Engineer: The target is the Cupin 2 conserved barrel domain protein from Aminomonas paucivorans: MEDREPVVKRLKDLRCFTAPDGSHLAEVLHPHREELPGDGAFSLSWASVPPGGATLPHLLEGRTETYWYLEGSGAMTVGESRISVEAGTAVLVPPGTVQWVENPGPGTLAFLCLVSPPWTEESDRRA

The starting nanobody, numbered sequentially along its chain, is: QVQLVETGGGLVQAGGSLRLSCAASGSTFSLYVMGWFRQAPGKEREFVATILLDLDLTYYADSVKGRFTISRDNGKNMVYLQMHSLKPEDTAIYYCAARPPGGYIGLDNYQYWGQGTQVTVSS

In silico complex, binder last:
């Protein structure tokens, strides 16, 4: 009851892995993978797209995914919309909408992904 | 099915200007990224500038920011590199490159390349 301490995560301590498209991913908070205080309403991950890279098109069934860009600039495709993104940009992607991110330039493009309800492998569909 | 031809290279004194052109022909409707790279004698090919054609987003190597400008015509057939304040270090063969959209392919992993045009900057 009295153990309501904050959960603290540092990117340098997280397990990062490289996806087949060359992007880098780390799971920051996931209520199904660890005990977290609160209502378990979302998962949070960190991602980066290296220079000249792009993510593979995908969609999430039954989940809203909100991107918050931290570093760099690039282009994002959400359904039929194509938009420029840069650090400080938020993009909300509705459930079932195809999405992918491109980094044509020489710097790293990095962002957070907040997924509600929490991300699951079953919800993630390659497009 | 895309051919790229660079023009506009030559000899110029330091501080001078040149404009390179890249003409694209063939099945150009699928192109979405075009860029300029350069290779100096004894060095690896390096990134200079890139343009994302549908959004006109541009990117530059730090060594050329403020001096070089990449641009395009109203379609996907011509890309330009306007070079100002040229330095002897800019001496290189300049290559135009292009690619369609896709997954991760790296900064310099382009599908189509021109034959290059020589830029020589004398001091």
């Amino acid at each position: 009851m009295e153990d309501r301490e904050p959960v603290v995560k540092r990117l340098k301590d997280l397990r990062c892995f490289t996806a087949p498209d060359g992007s880098h991913l780390a799971e920051v908070l996931h209520p199904h993978r660890e005990e977290l205080p609160g209502d378990g309403a979302f998962s949070l991950s960190w991602a980066s797209v290296p220079p000249g890279g792009a993510t593979l098109p995908h969609l999430l069934e039954g989940r809203t995914e909100t991107y918050w860009y931290l570093e760099g600039s690039g282009a994002m495709t959400v359904g039929e919309s194509r938009i420029s993104v840069e650090a400080g940009t938020a993009v909300l992607v509705p459930p079932g909408t195809v999405q992918w991110v491109e980094n044509p330039g020489p710097g790293t493009l990095a962002f957070l992904c907040l997924v509600s309800p929490p991300w699951t492998e079953e919800s993630d569909r390659r497009a | 099915q895309v051919q790229l031809v660079e023009t506009g290279g030559g000899l110029v004194q330091a501080g001078g200007s040149l404009r390179l052109s890249c003409a694209a022909s063939g099945s150009t409707f699928s192109l979405y990224v075009m860029g300029w790279f350069r290779q100096a004698p004894g060095k690896e090919r390096e990134f200079v500038a890139t343009i994302l054609l549908d959004l006109d987003l541009t990117y530059y190597a730090d060594s050329v920011k403020g001096r070089f400008t990449i641009s395009r015509d109203n379609g996907k057939n011509m890309v330009y590199l306007q070079m100002h304040s040229l330095k002897p270090e800019d001496t290189a063969i300049y290559y135009c490159a292009a690619r369609p959209p896709g997954g991760y392919i790296g900064l310099d992993n382009y599908q189509y390349w021109g034959q290059g045009t020589q830029v020589t900057v004398s001091s």

Analyst: Every structure and binding effect here is predicted rather than measured.

Engineer: What does Y32F+G106L do to the starting design?

Analyst: It gives a large predicted loss. Tyr32 in CDR1 hydrogen-bonds to the target's Glu102, and phenylalanine lacks that hydroxyl. Leucine adds bulk where CDR3 grazes the target's Pro51 and Gly52. No reliable pose emerges, and either swap could be responsible.

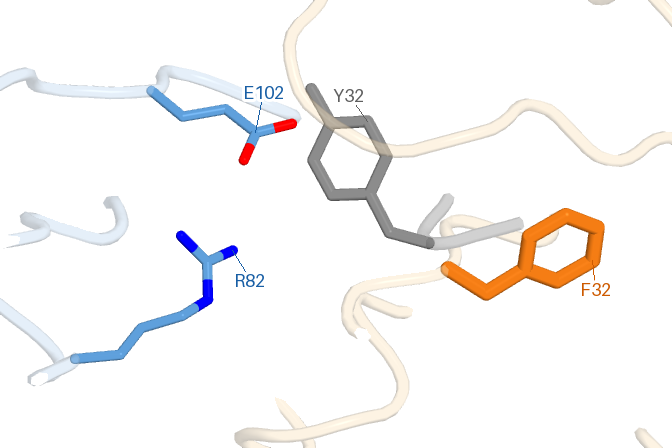
Y32F near the target's Arg82 and Glu102, with the old side chain gray, the new one orange and target residues blue. The close-ups each come from a single predicted structure, whose polar contacts are dashed; a bond that most other predictions lack is treated as absent in the text.

Engineer: How about Y59W+G103Y?

Analyst: That is expected to help, and it becomes the incumbent. In CDR2, Trp59 keeps tyrosine's packing on the target's Pro104, Gly105 and Pro106 and still hydrogen-bonds to Ser73. In CDR3, Tyr103 reaches the target's Leu56, where glycine only brushed Ala54. Added aromatic surface may outweigh the packing lost at binder Leu52 and Leu55, but the swaps share the credit.

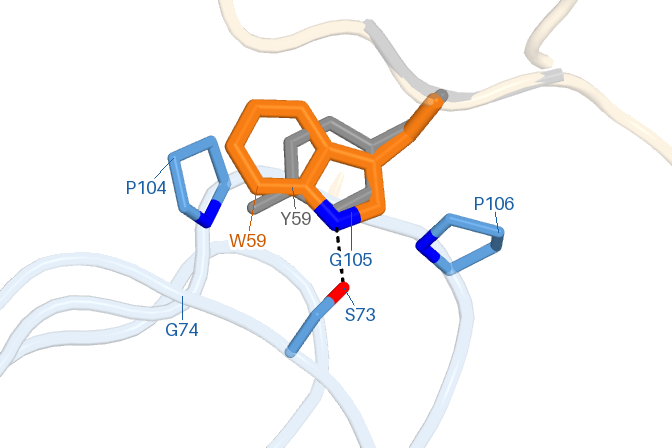
Y59W beside the target's Ser73, Gly74 and Pro104 to Pro106.

Engineer: Building on that, L52I+R99Y?

Analyst: It is expected to be a much weaker binder. Leu52 in CDR2 and Arg99 in CDR3 touch the target only lightly, and the variant has no dependable pose. The altered branching or lost charge might matter, but the contacts don't say.

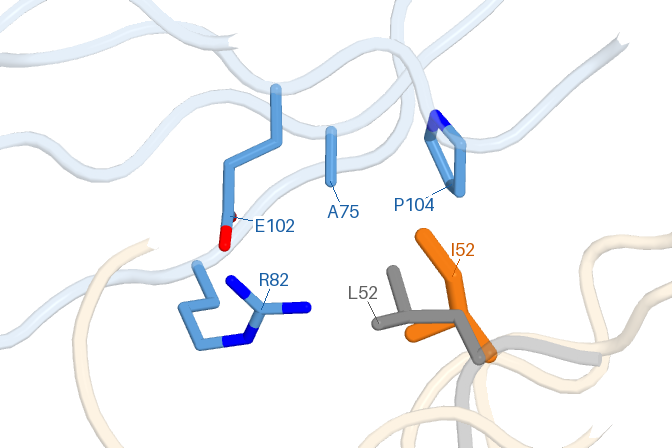
L52I near the target's Ala75, Arg82, Glu102 and Pro104.

Engineer: And L55I+G106D?

Analyst: Far inferior by the score. In CDR2, Ile55 packs on the target's Ser84, which leucine merely skimmed, while Asp106 finds no steady partner. Despite new contacts elsewhere, binder Leu107 comes off the target's Gly105 and Pro106, perhaps because CDR3 shifts.

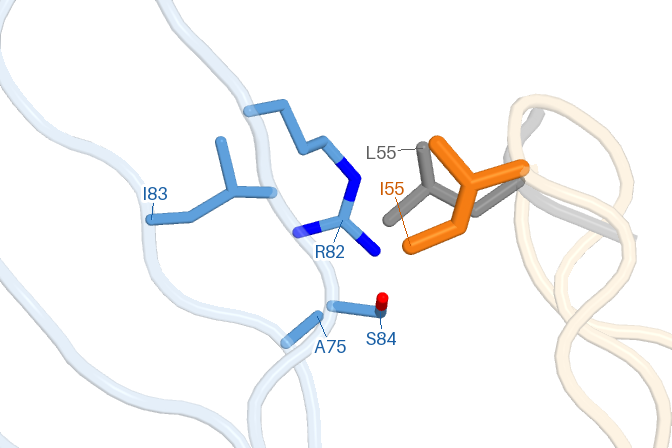
L55I beside the target's Ala75, Arg82, Ile83 and Ser84.

Engineer: What about L55Y alone?

Analyst: It is expected to hurt badly, and the model cannot place the binder with confidence. Leu55 rests lightly against the target's strands at Ala75 and Arg82 to Ser84, a spot that may not accommodate a long, rigid ring.

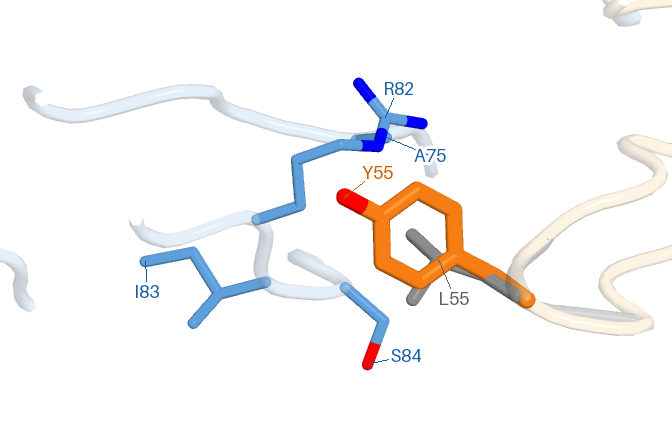
L55Y laid onto the earlier design's pose, near the target's Ala75 and Arg82 to Ser84.

Engineer: What happens with D54N?

Analyst: The predicted loss is large. Asp54 in CDR2 forms a salt bridge with the target's Arg82, whereas asparagine hardly reaches it. The two side chains are nearly the same size, so the negative charge is probably what counts.

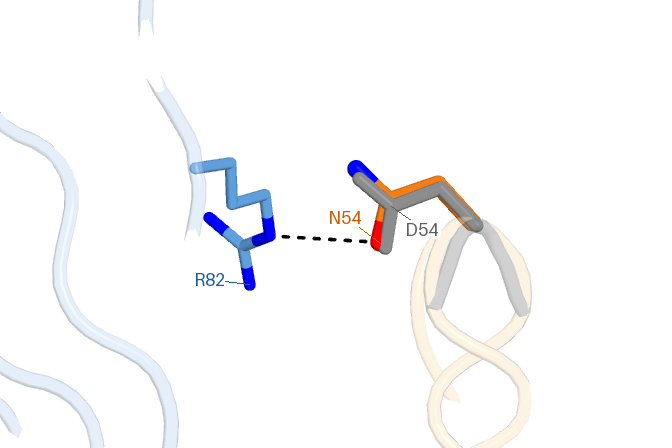
D54N next to the target's Arg82.

Engineer: How does L107D compare?

Analyst: It is inferior by the score. Leu107 in CDR3 lies against the target's Pro51, Gly105 and Pro106, and aspartate holds no lasting contact. Proline rings offer a largely nonpolar surface, which likely gives a charge little reason to leave water.

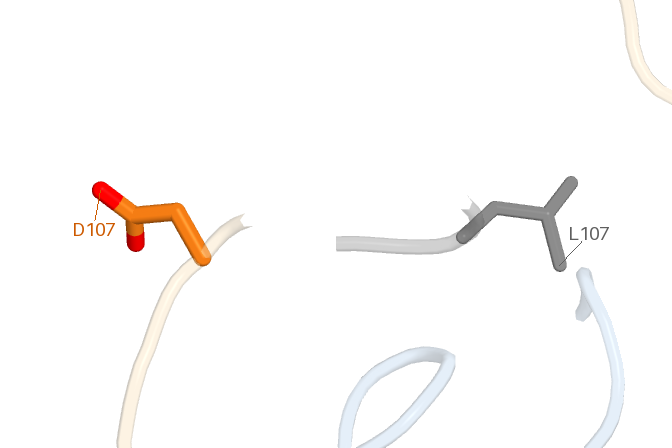
L107D with the old binder laid onto the new pose, and no target residue close enough to draw.

Engineer: What does L57E+Y103F bring?

Analyst: The prediction is about level, so the incumbent stays. Glu57 in CDR2 keeps leucine's packing on the target's Ser84 and adds a hydrogen bond. Phe103 retains the target's Leu56 and reaches Pro20 and Asp21. The extra contacts bring no clear benefit, though opposing effects could be cancelling.

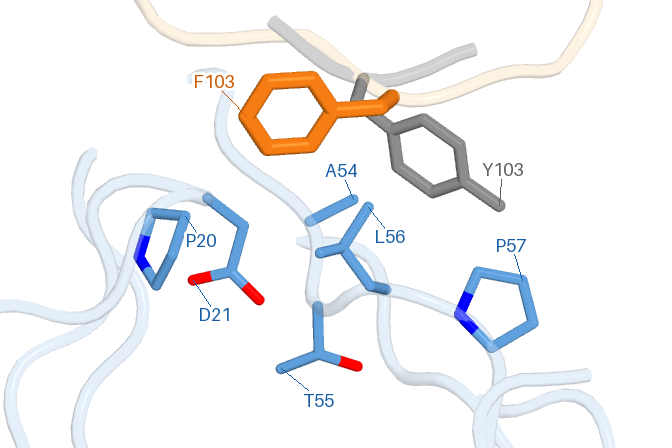
Y103F among the target's Pro20, Asp21 and Ala54 to Pro57.

Engineer: And G106K by itself?

Analyst: It is expected to hurt. Glycine sits just within reach of the target's Pro51 and Gly52, while lysine makes no stable contact. Leucine and aspartate here also appear in losing variants, suggesting that the loop needs glycine's small size or backbone freedom.

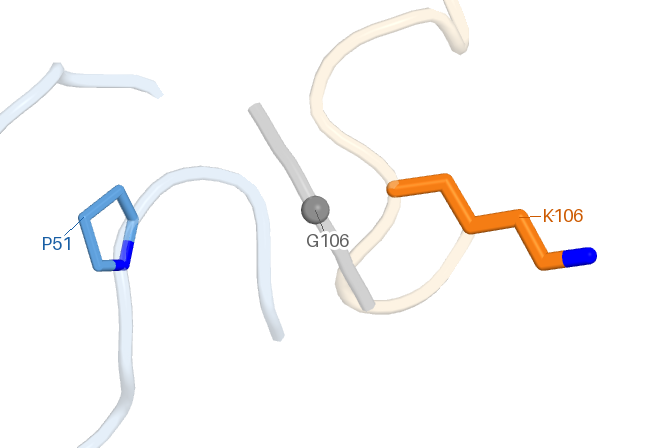
G106K near the target's Pro51.

Engineer: Where does L52N+L55W land?

Analyst: Far below the incumbent by the score, with no trustworthy pose. Both binder leucines lie lightly against the target's Ala75 and Arg82. One turns polar and the other much bulkier. Tryptophan may share tyrosine's difficulty at position 55, but it isn't isolated here.

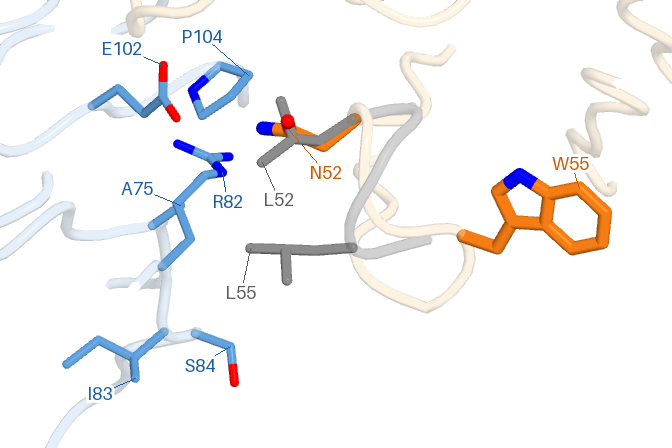
L52N+L55W laid onto the earlier design's pose, near the target's Ala75, Arg82 to Ser84, Glu102 and Pro104.

Engineer: What of L57D+I105T?

Analyst: That is a predicted gain, and both swaps carry forward. Asp57 trades packing on the target's Ser84 for a hydrogen bond to it. In CDR3, Thr105 gives up isoleucine's contact with the target's Asp21 and just grazes Gly52. Binder Tyr104 gains a hydrogen bond to the target's Glu102, and Leu52 and Trp59 add packing, so the benefit may be partly indirect.

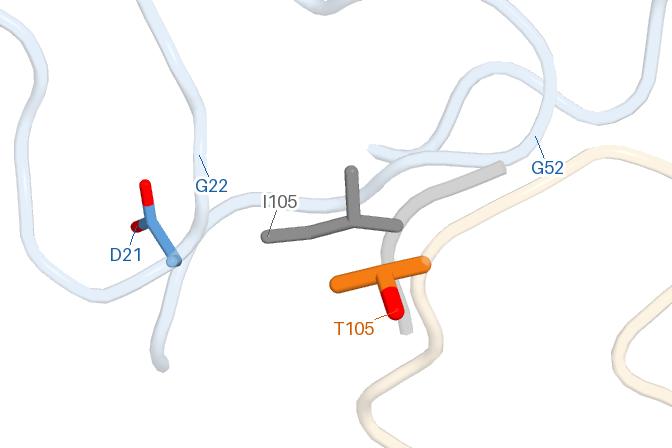
I105T near the target's Asp21, Gly22 and Gly52.

Engineer: On that incumbent, Y104R?

Analyst: It is expected to be a far weaker binder. Tyr104 in CDR3 covers the target's Gly52, Gly53 and Glu102, while arginine only brushes Asp21 and Ala54. Binder Arg99 gains a salt bridge to Glu102, but Gly106 loses its backbone hydrogen bond with the target's Gly52. A broad ring probably suits the backbone those glycines expose.

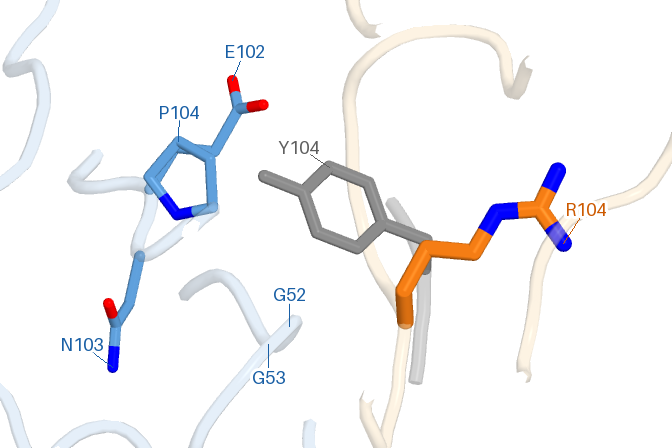
Y104R near the target's Gly52, Gly53 and Glu102 to Pro104.

Engineer: How does L55Q+L107I fare?

Analyst: It shows a large predicted loss and no convincing pose. Glutamine puts a polar group where Leu55 now packs on the target's Arg82. Isoleucine changes the shape that meets the target's Pro51, Gly105 and Pro106. Their effects can't be separated.

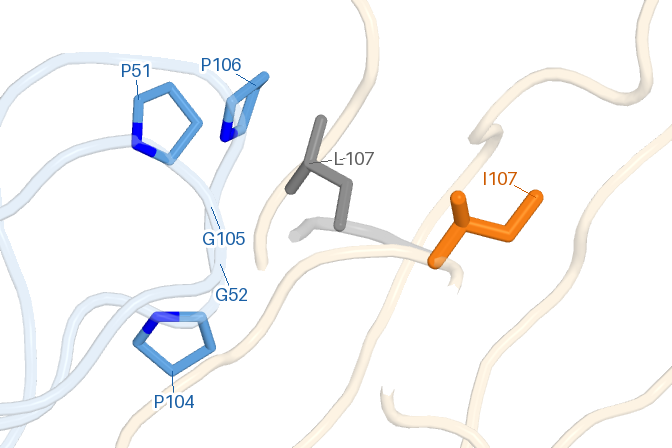
L107I laid onto the earlier design's pose, near the target's Pro51, Gly52 and Pro104 to Pro106.

Engineer: And T50F?

Analyst: That is expected to hurt severely. Thr50 in CDR2 just meets the target's Pro104, and with phenylalanine the pose becomes uncertain. The ring may simply not fit, since a light contact need not mean spare room.

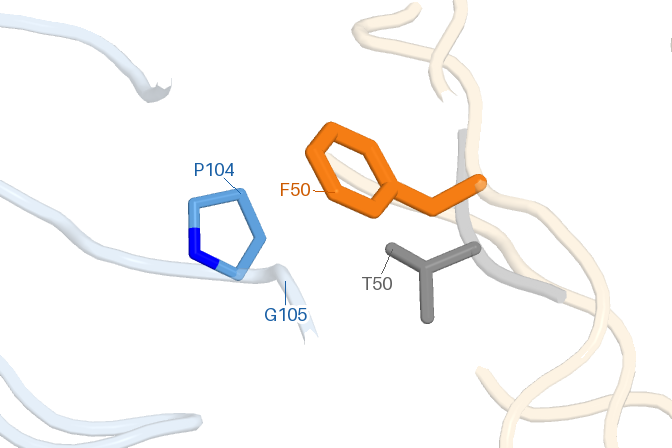
T50F beside the target's Pro104 and Gly105.

Engineer: What if we combine Y32F+L55I?

Analyst: The pair is inferior by the score. Tyr32 hydrogen-bonds to the target's Arg82 and Glu102, while Phe32 keeps no steady contact. Ile55 still packs on Arg82. That points toward the missing hydroxyl, although binder Trp59 also leaves the target's Pro106 and neither swap is isolated.

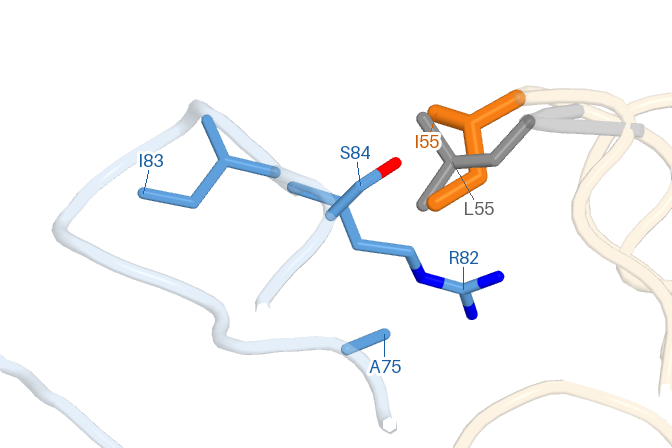
L55I alongside the target's Ala75 and Arg82 to Ser84.

Engineer: What about L55F+Y104H?

Analyst: A large predicted loss. Phe55 extends leucine's packing from the target's Arg82 to Ala75 and Ile83, but His104 only skims Gly52 to Ala54 and drops the hydrogen bond to Glu102. As with Y104R, the binder's Arg99 salt bridge appears and its Gly106 backbone bond goes, so losing tyrosine is a plausible cause.

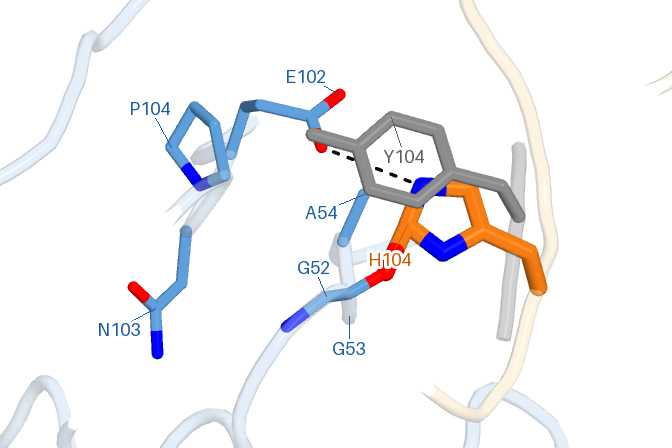
Y104H near the target's Gly52 to Ala54 and Glu102 to Pro104.

Engineer: And L107F?

Analyst: It is expected to be a stronger binder, and it takes over as incumbent. Phe107 keeps the target's Pro51 and Gly105 and exchanges Pro106 for Gly52 and Pro104. An aromatic face probably suits these prolines and glycines. Binder Thr50 gains a hydrogen bond to the target's Pro104 backbone, Tyr32 reaches Trp100, and Arg99 pairs with Glu102. The bonds from binder Tyr104 to Glu102 and Gly106 to Gly52 disappear, so neither seems essential.

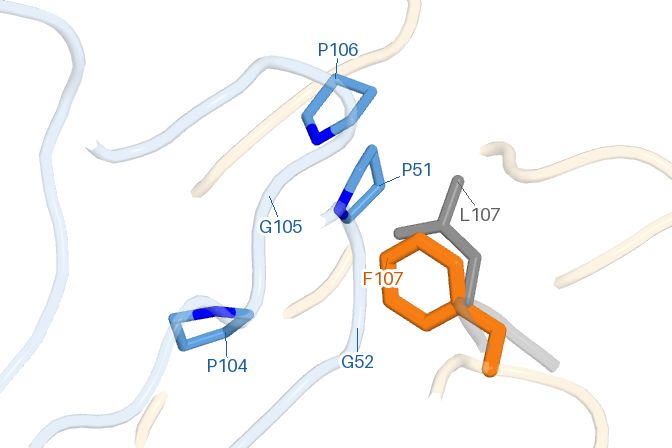
L107F against the target's Pro51, Gly52 and Pro104 to Pro106.

Engineer: Which design is best overall?

Analyst: The one carrying L57D+Y59W+G103Y+I105T+L107F. It is far superior to the start by the score, with a confidently modelled interface.

Its sequence is: QVQLVETGGGLVQAGGSLRLSCAASGSTFSLYVMGWFRQAPGKEREFVATILLDLDDTWYADSVKGRFTISRDNGKNMVYLQMHSLKPEDTAIYYCAARPPGYYTGFDNYQYWGQGTQVTVSS

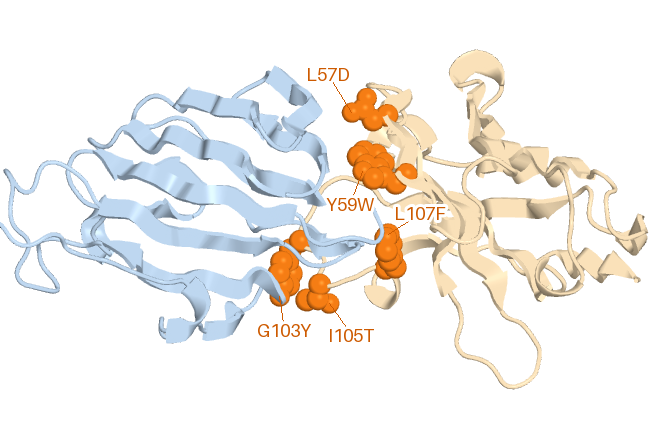
The whole final complex, with the target pale blue, the binder pale orange and side chains that differ from the start as orange spheres.

Engineer: What does this target want from a binder?

Analyst: The predictions favor aromatic cover for its proline and glycine loops. Binder Trp59 and Phe107 meet the target's Pro104 region, supported by framework Phe47. Tyr104 lies over the target's Gly53 and Ala54, and Tyr103 reaches Pro20, Asp21 and Leu56. They also favor a negative charge at binder position 54 for the target's Arg82. In the best design, Asp57 hydrogen-bonds to the target's Ser84, Arg99 pairs with Glu102, and Tyr32 packs on Arg82 and Trp100.

On the binder, they favor keeping Thr50 small, Gly106 unchanged and leucine at 52 and 55, though the evidence for Leu52 and Tyr32 comes only from paired swaps. They argue against rings at 50 or 55, neutralizing Asp54, replacing Tyr104, and placing lysine at 106 or aspartate at 107.